Swapping side chains on a minibinder

The target is the Required for excision 1-B domain-containing protein from Eubrachyura.

Target sequence: MRDQPEVRQEGQEAAALVSRFNQLQEERVLTYRRLEDGHKVYLASGPQYDFPTYRQCVHEATQAFSRVSDGVLEVEAELRKANHTALANIIEAIQECERRKLELTVHQQLARQMVEEVGSGELEQSKVRELRGQLGKVVEDINDLLTELRYEAWGDGEGA

Starting binder: MRRSDDESDEERELRRRLGRNPWDPLEVLEFLIWRIGEAMANGDPDRARRILRIAIEVLEDFMAEQEQ

The predicted pose of the binder on its target:
Amino acid sequence: MRDQPEVRQEGQEAAALVSRFNQLQEERVLTYRRLEDGHKVYLASGPQYDFPTYRQCVHEATQAFSRVSDGVLEVEAELRKANHTALANIIEAIQECERRKLELTVHQQLARQMVEEVGSGELEQSKVRELRGQLGKVVEDINDLLTELRYEAWGDGEGA
Amino acid sequence: MRRSDDESDEERELRRRLGRNPWDPLEVLEFLIWRIGEAMANGDPDRARRILRIAIEVLEDFMAEQEQ
Repeated sequence: MRDQPEVRQEGQEAAALVSRFNQLQEERVLTYRRLEDGHKVYLASGPQYDFPTYRQCVHEATQAFSRVSDGVLEVEAELRKANHTALANIIEAIQECERRKLELTVHQQLARQMVEEVGSGELEQSKVRELRGQLGKVVEDINDLLTELRYEAWGDGEGA
Repeated sequence: MRRSDDESDEERELRRRLGRNPWDPLEVLEFLIWRIGEAMANGDPDRARRILRIAIEVLEDFMAEQEQ
């Protein structure tokens, strides 16, 4: 009798932490969309580029990503404290991929700016395409890890 | 042909900021956008191009070091 309530309580705690991670991840996705949309608007504002608006967009994204990162670190720490190490490891792997995604996103925006603002040659355009491919691969890796997280959270109630 | 004299104090400072430590990509992006916007507003697209080229080079080096 006592064991059944404790098992359900532990499963509910892990599920709540994974749900909070998923909410933080959704906020991250929305922040990327705002950053991308802001960059597209900036590039379309030429030849009198609206730099102040784009800079504000980047600043707001920086603040949002910082809040998300802090929240994810807290979720990871709470999962480890509650001995849900497999879930925490998957979230840590997601964070490593997300760091790379952000670096590639910054790289791609700079490369696109070079192409659009200065009309650079074929090497610069080829670089934009290469970065798009690398970003696509990282997004696939993140989606695979998110799927793995869902399976691990489901199986955690059966025996970890 | 080397372009050692083409690197201004700004370009050396940029390489130092971007290459010395892991950096927060968005803080770097915000700084770069400010410098690029300043160059474009002053009618100096060559400076903007040089800033972008250095930033891309540093990013590629950083990312290559992190890959297996």

Every structure and outcome here comes from computed predictions rather than measurements.

The first step is L26F+Q66R, and predicted affinity goes down. Neither the start nor the variant can be placed reliably on the target, so no contacts explain the loss. The start remains the incumbent, the best design so far.

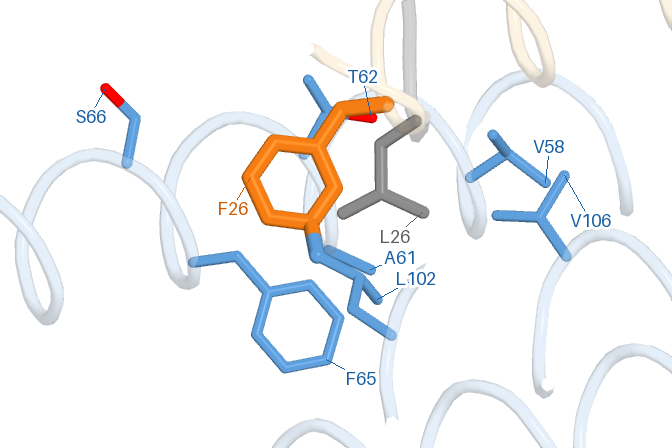
L26F, with the old side chain gray, the new one orange, and target residues including Val58, Phe65 and Leu102 blue. Each close-up shows one of several predicted models, with close polar atoms joined by dashes; the description keeps to bonds found in a majority of the models.

If P25V+I36Q is made, binding is predicted to be far better. The binder now has a well-defined pose, with two residues of its second helix engaged: Val25 against target Leu102, Glu103 and Val106, and Gln36 against target Phe51. Removing a proline may steady that helix, but the swaps arrive together and neither can claim the credit. Both carry forward.

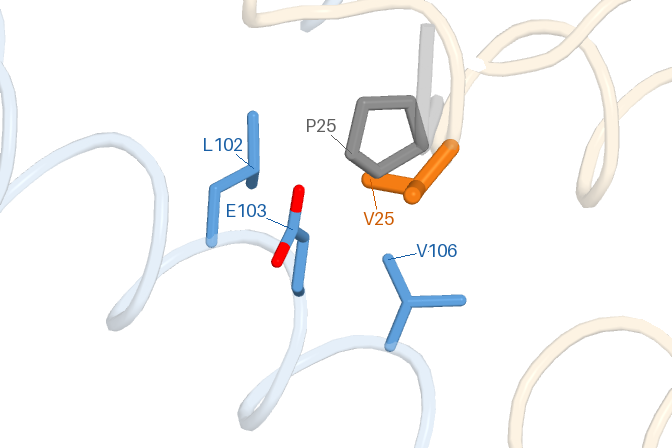
P25V beside target Leu102, Glu103 and Val106.

The I33V+L59V variant brings no clear gain or loss in predicted binding. Binder Val33 keeps target Phe51, Tyr54 and Arg55 but no longer reaches Val58. On the third helix, binder residue 59 trades target Val106 for Leu110 while keeping His107. The packing seems merely redistributed, and the incumbent stays.

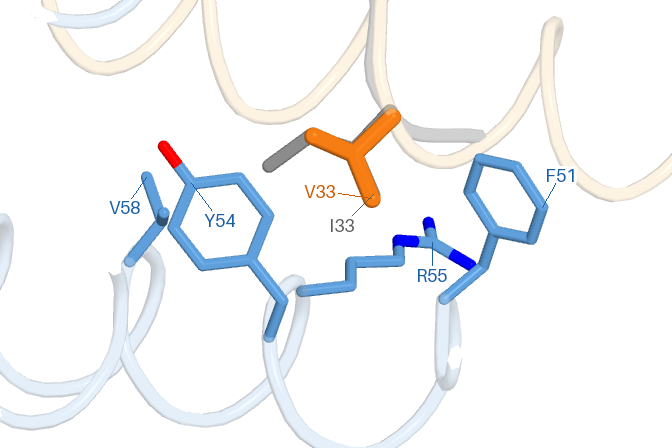
I33V beside target Phe51, Tyr54, Arg55 and Val58.

With R16A+I33V, predicted affinity goes up. Binder Val33 again gives up target Val58, and binder Leu29 again picks up target Tyr54, perhaps because the smaller valine lets the helix settle. Binder residue 16, on the first helix, has no stable contact with the target before or after, so contacts cannot reveal its share. Both swaps join the incumbent.

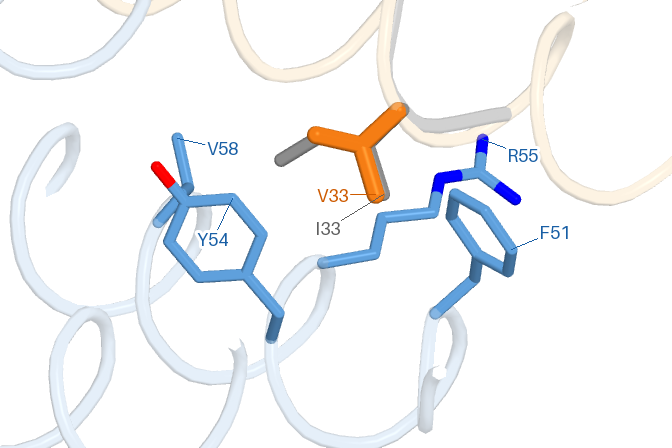
I33V among target Phe51, Tyr54, Arg55 and Val58.

If I56Y+Q66E is made, binding is expected to be comparable. On the binder's third helix, Tyr56 keeps target Leu110 and Met114 and adds His107 and Ala111. Binder Glu66, however, sits near the like charge of target Glu103. Extra packing and repulsion may cancel, and neither swap is kept.

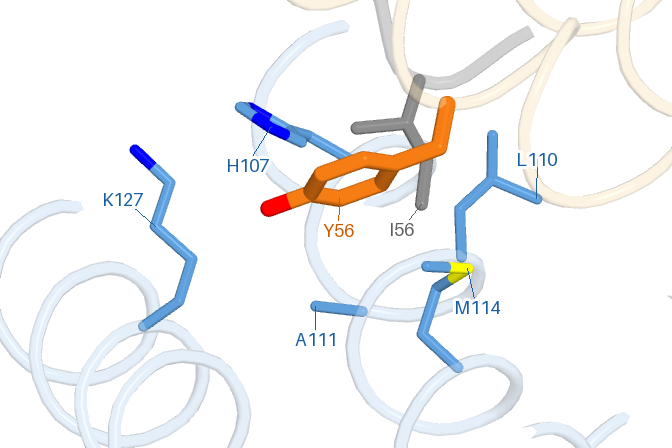
I56Y beside target His107, Leu110, Ala111 and Met114.

The L59V+Q66E variant is a predicted tie, leaving the incumbent in place. Binder Val59 again trades target Val106 for Leu110. Binder Glu66 forms a salt bridge with target Arg99 but remains near Glu103, so this patch of mixed charge may offer an acid little net benefit.

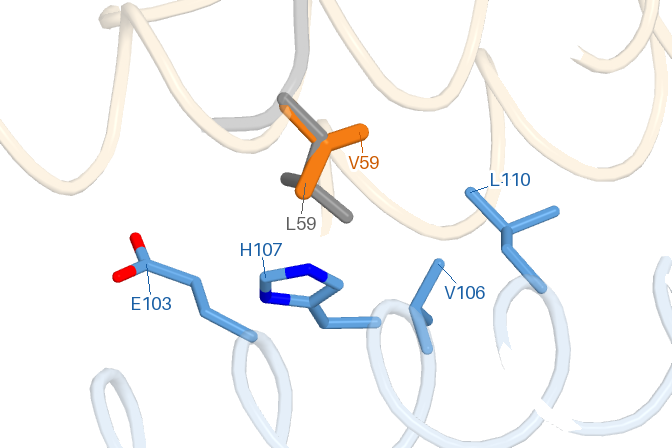
L59V beside target Val106, His107 and Leu110.

For V33I+L52Y, predicted affinity falls sharply. On the third helix, binder Tyr52 keeps target Leu110 and Met114 but exchanges Gln113 for Ala111. The pose shifts, and binder Ile33 leaves target Arg55 while reaching Tyr42 and Gln113. Together, the bulkier side chains may push the binder out of its preferred seat.

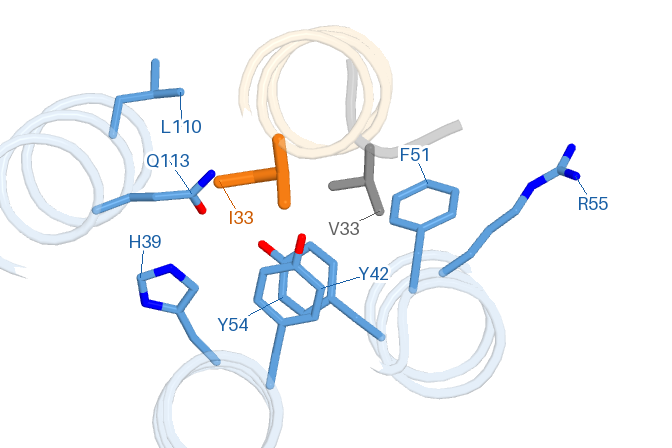
V33I beside target Tyr42, Phe51, Tyr54, Arg55 and Gln113.

If V33I+Q36I is made, binding is predicted to be far poorer. Both swaps restore starting residues. Binder Ile33 regains target Val58, binder Leu29 loses target Tyr54, and binder residue 36 still rests on target Phe51. These modest changes hardly explain so large a drop, though it fits the earlier gains that included the opposite swaps.

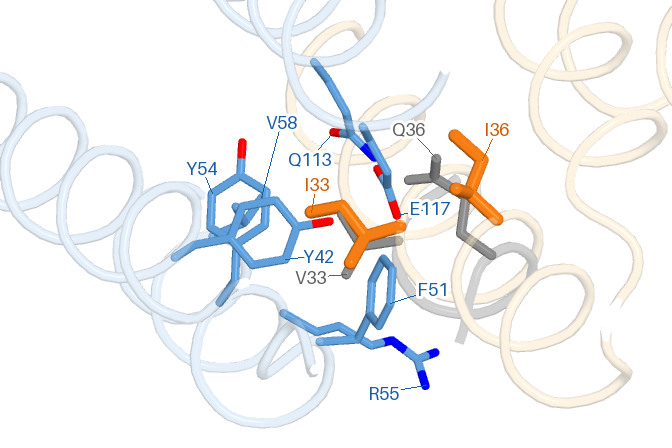
V33I+Q36I beside target Phe51, Tyr54, Arg55 and Val58.

The L52P+E60D variant is dropped, with far weaker predicted binding. Binder Asp60 preserves the glutamate's hydrogen bond to target His107 and salt bridge to Lys127, while binder Pro52 loses target Leu110. Proline lacks the backbone hydrogen that a helix relies on, so it is the likelier cause, although this step does not isolate it.

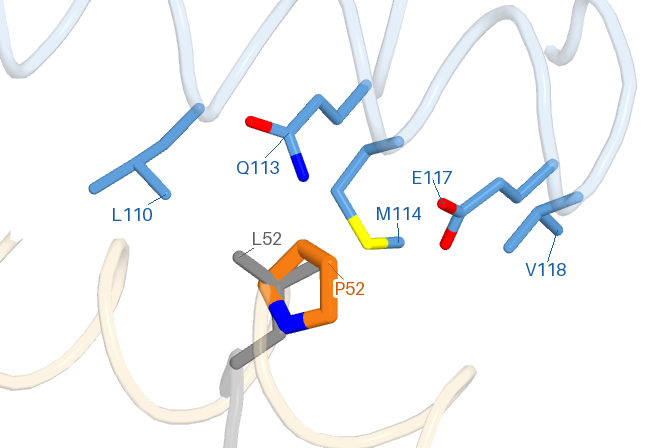
L52P beside target Leu110, Gln113 and Met114.

With I56G+L59N, computed affinity goes far down. Binder Ile56 lies against target Leu110 and Met114, whereas glycine only grazes Met114. Binder Asn59 hydrogen-bonds to target His107 but loses Val106. In the binder's loop, Trp23 also leaves target Thr62, Phe65 and Ser66. The new polar contact apparently cannot repay the lost hydrophobic packing.

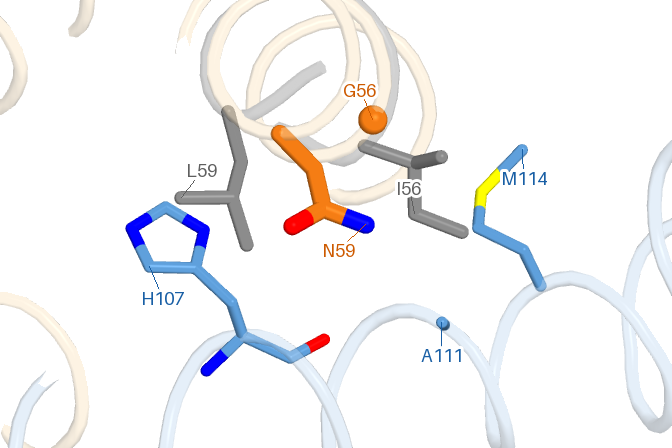
I56G+L59N near target His107, Ala111 and Met114, with the old binder laid onto the new pose.

If P22S+L59A is made, binding is expected to be much poorer. Binder Pro22, in the loop, brushes target Ser69, Arg99 and Leu102, while serine makes no lasting contact. Binder Ala59 retains only target His107, and binder Trp23 again leaves target Thr62, Phe65 and Ser66. A looser loop, the shortened side chain or both could be responsible.

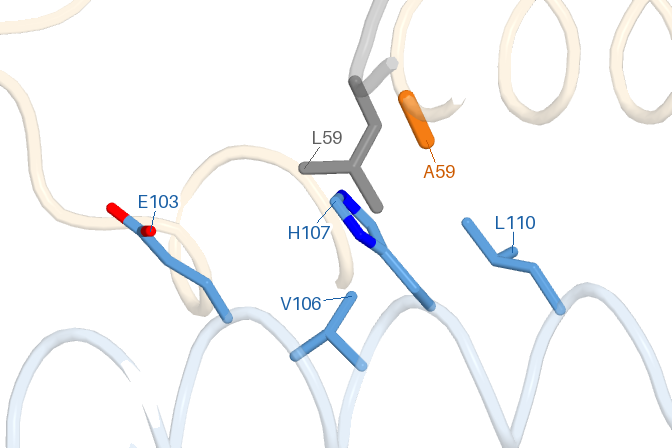
L59A beside target Val106, His107 and Leu110.

The Q36K+E60H variant is set aside, as it is modelled to bind far worse. Binder Lys36 keeps target Phe51 and gains a hydrogen bond to Tyr42 and a salt bridge to Glu117. Binder His60, however, loses the glutamate's hold on target His107 and Lys127. That loss plausibly outweighs the gains, though the lysine may carry its own cost.

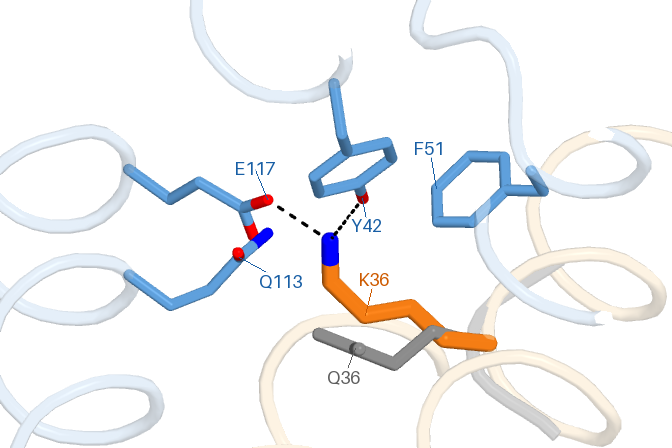
Q36K beside target Tyr42, Phe51 and Glu117.

For V33R+L59A, predicted affinity drops steeply. The variant has no dependable pose, so its contacts cannot be read. In the incumbent's pose, binder Arg33 would bring a long, positive side chain against target Phe51, Tyr54 and the likewise positive Arg55, while binder Ala59 would remove packing. Either could hurt.

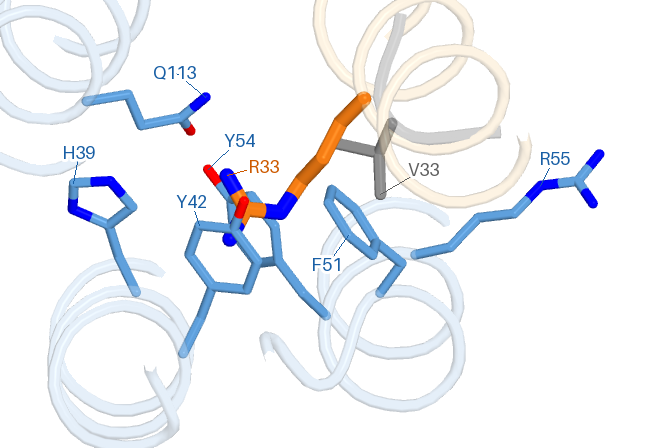
V33R near target Phe51, Tyr54 and Arg55, with the variant laid onto the earlier design's pose.

If E30A+V33A is made, predicted binding is comparable, and the incumbent stays. On the second helix, binder Ala30 gives up a salt bridge to target Arg55 and a hydrogen bond to His59, and binder Ala33 loses target Phe51. Binder Leu29 and Leu59 both gain target Leu110, which may compensate. Polar contacts can also be worth less than they look, because water competes for them.

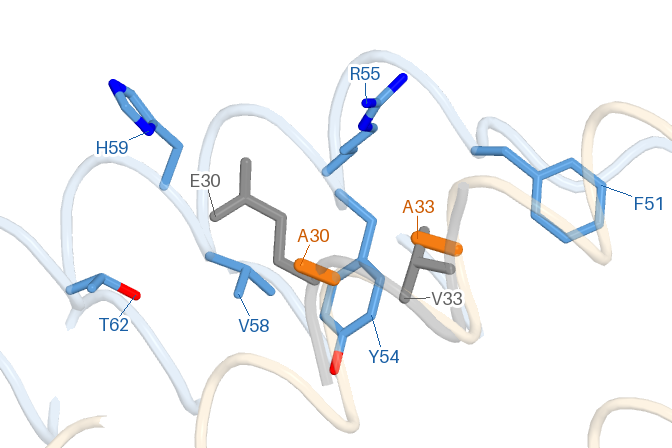
E30A+V33A beside target Phe51, Tyr54, Arg55 and His59.

The L26V+R53Y variant is dropped for much weaker predicted binding. Binder Leu26, on the second helix, spans target Val58, Ala61, Thr62, Phe65, Leu102 and Val106, of which valine keeps only Thr62, Phe65 and Leu102. Binder Trp23 changes partners too. On the third helix, binder residue 53 touches target Met114 either way, so an underfilled pocket is the more plausible cause.

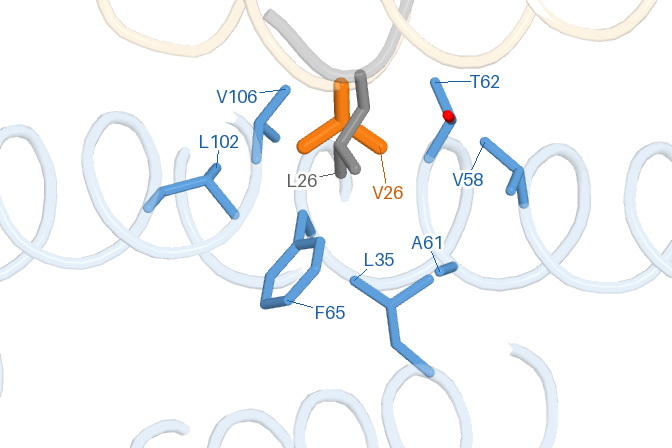
L26V among target Val58, Ala61, Thr62, Phe65, Leu102 and Val106.

With P22E+E30Y, predicted affinity goes down. Binder Glu22 gains a salt bridge to target Arg28 and hydrogen bonds to Ser69 and Gln95. Binder Tyr30 still leans on target Arg55 but loses the salt bridge and the bond to His59. Binder Trp23 and Leu26 shed some packing. Similar losses are tolerated in E30A+V33A, so the cost may instead lie in removing the proline or accommodating the tyrosine.

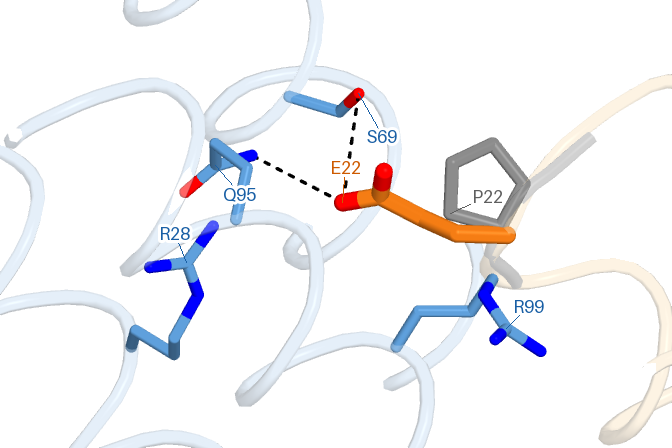
P22E beside target Arg28, Ser69, Gln95 and Arg99.

The best design overall is the incumbent from the fourth step, R16A+P25V+I33V+I36Q. It has a confidently modelled interface and is predicted to bind far better than the start.

Final binder: MRRSDDESDEERELRARLGRNPWDVLEVLEFLVWRQGEAMANGDPDRARRILRIAIEVLEDFMAEQEQ

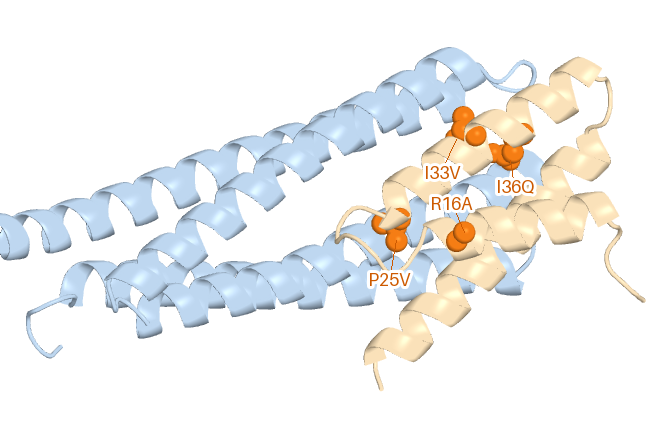
The final complex, with the target pale blue, the binder pale orange, and side chains that differ from the start as orange spheres.

The predictions favor a binder that lays a largely hydrophobic face, formed by its second and third helices, across the target's helices. At one end, they favor binder Trp23 against target Thr62 and Phe65, valine at binder position 25, and a full-sized leucine at 26 reaching from target Val58 to Leu102 and Val106. Further along, they favor binder Leu29 against target Tyr54, with a small nonpolar residue at binder position 33 and glutamine at 36 near target Phe51. On the third helix, binder Leu52, Ile56 and Leu59 supply aliphatic cover for target Val106, His107, Leu110 and Met114, and an acid at binder position 60 pairs with target His107 and Lys127.

Because all swaps come in pairs, single-position preferences are inferences. The binder appears to tolerate alanine at 30 and 33, tyrosine at 56, valine at 59 and glutamate at 66. The predictions disfavor designs that replace Pro22, shorten Leu26, enlarge residue 33, put proline or tyrosine at 52, strip the hydrophobic side chains from 56 or 59, or remove the acid at 60, even when new polar contacts form.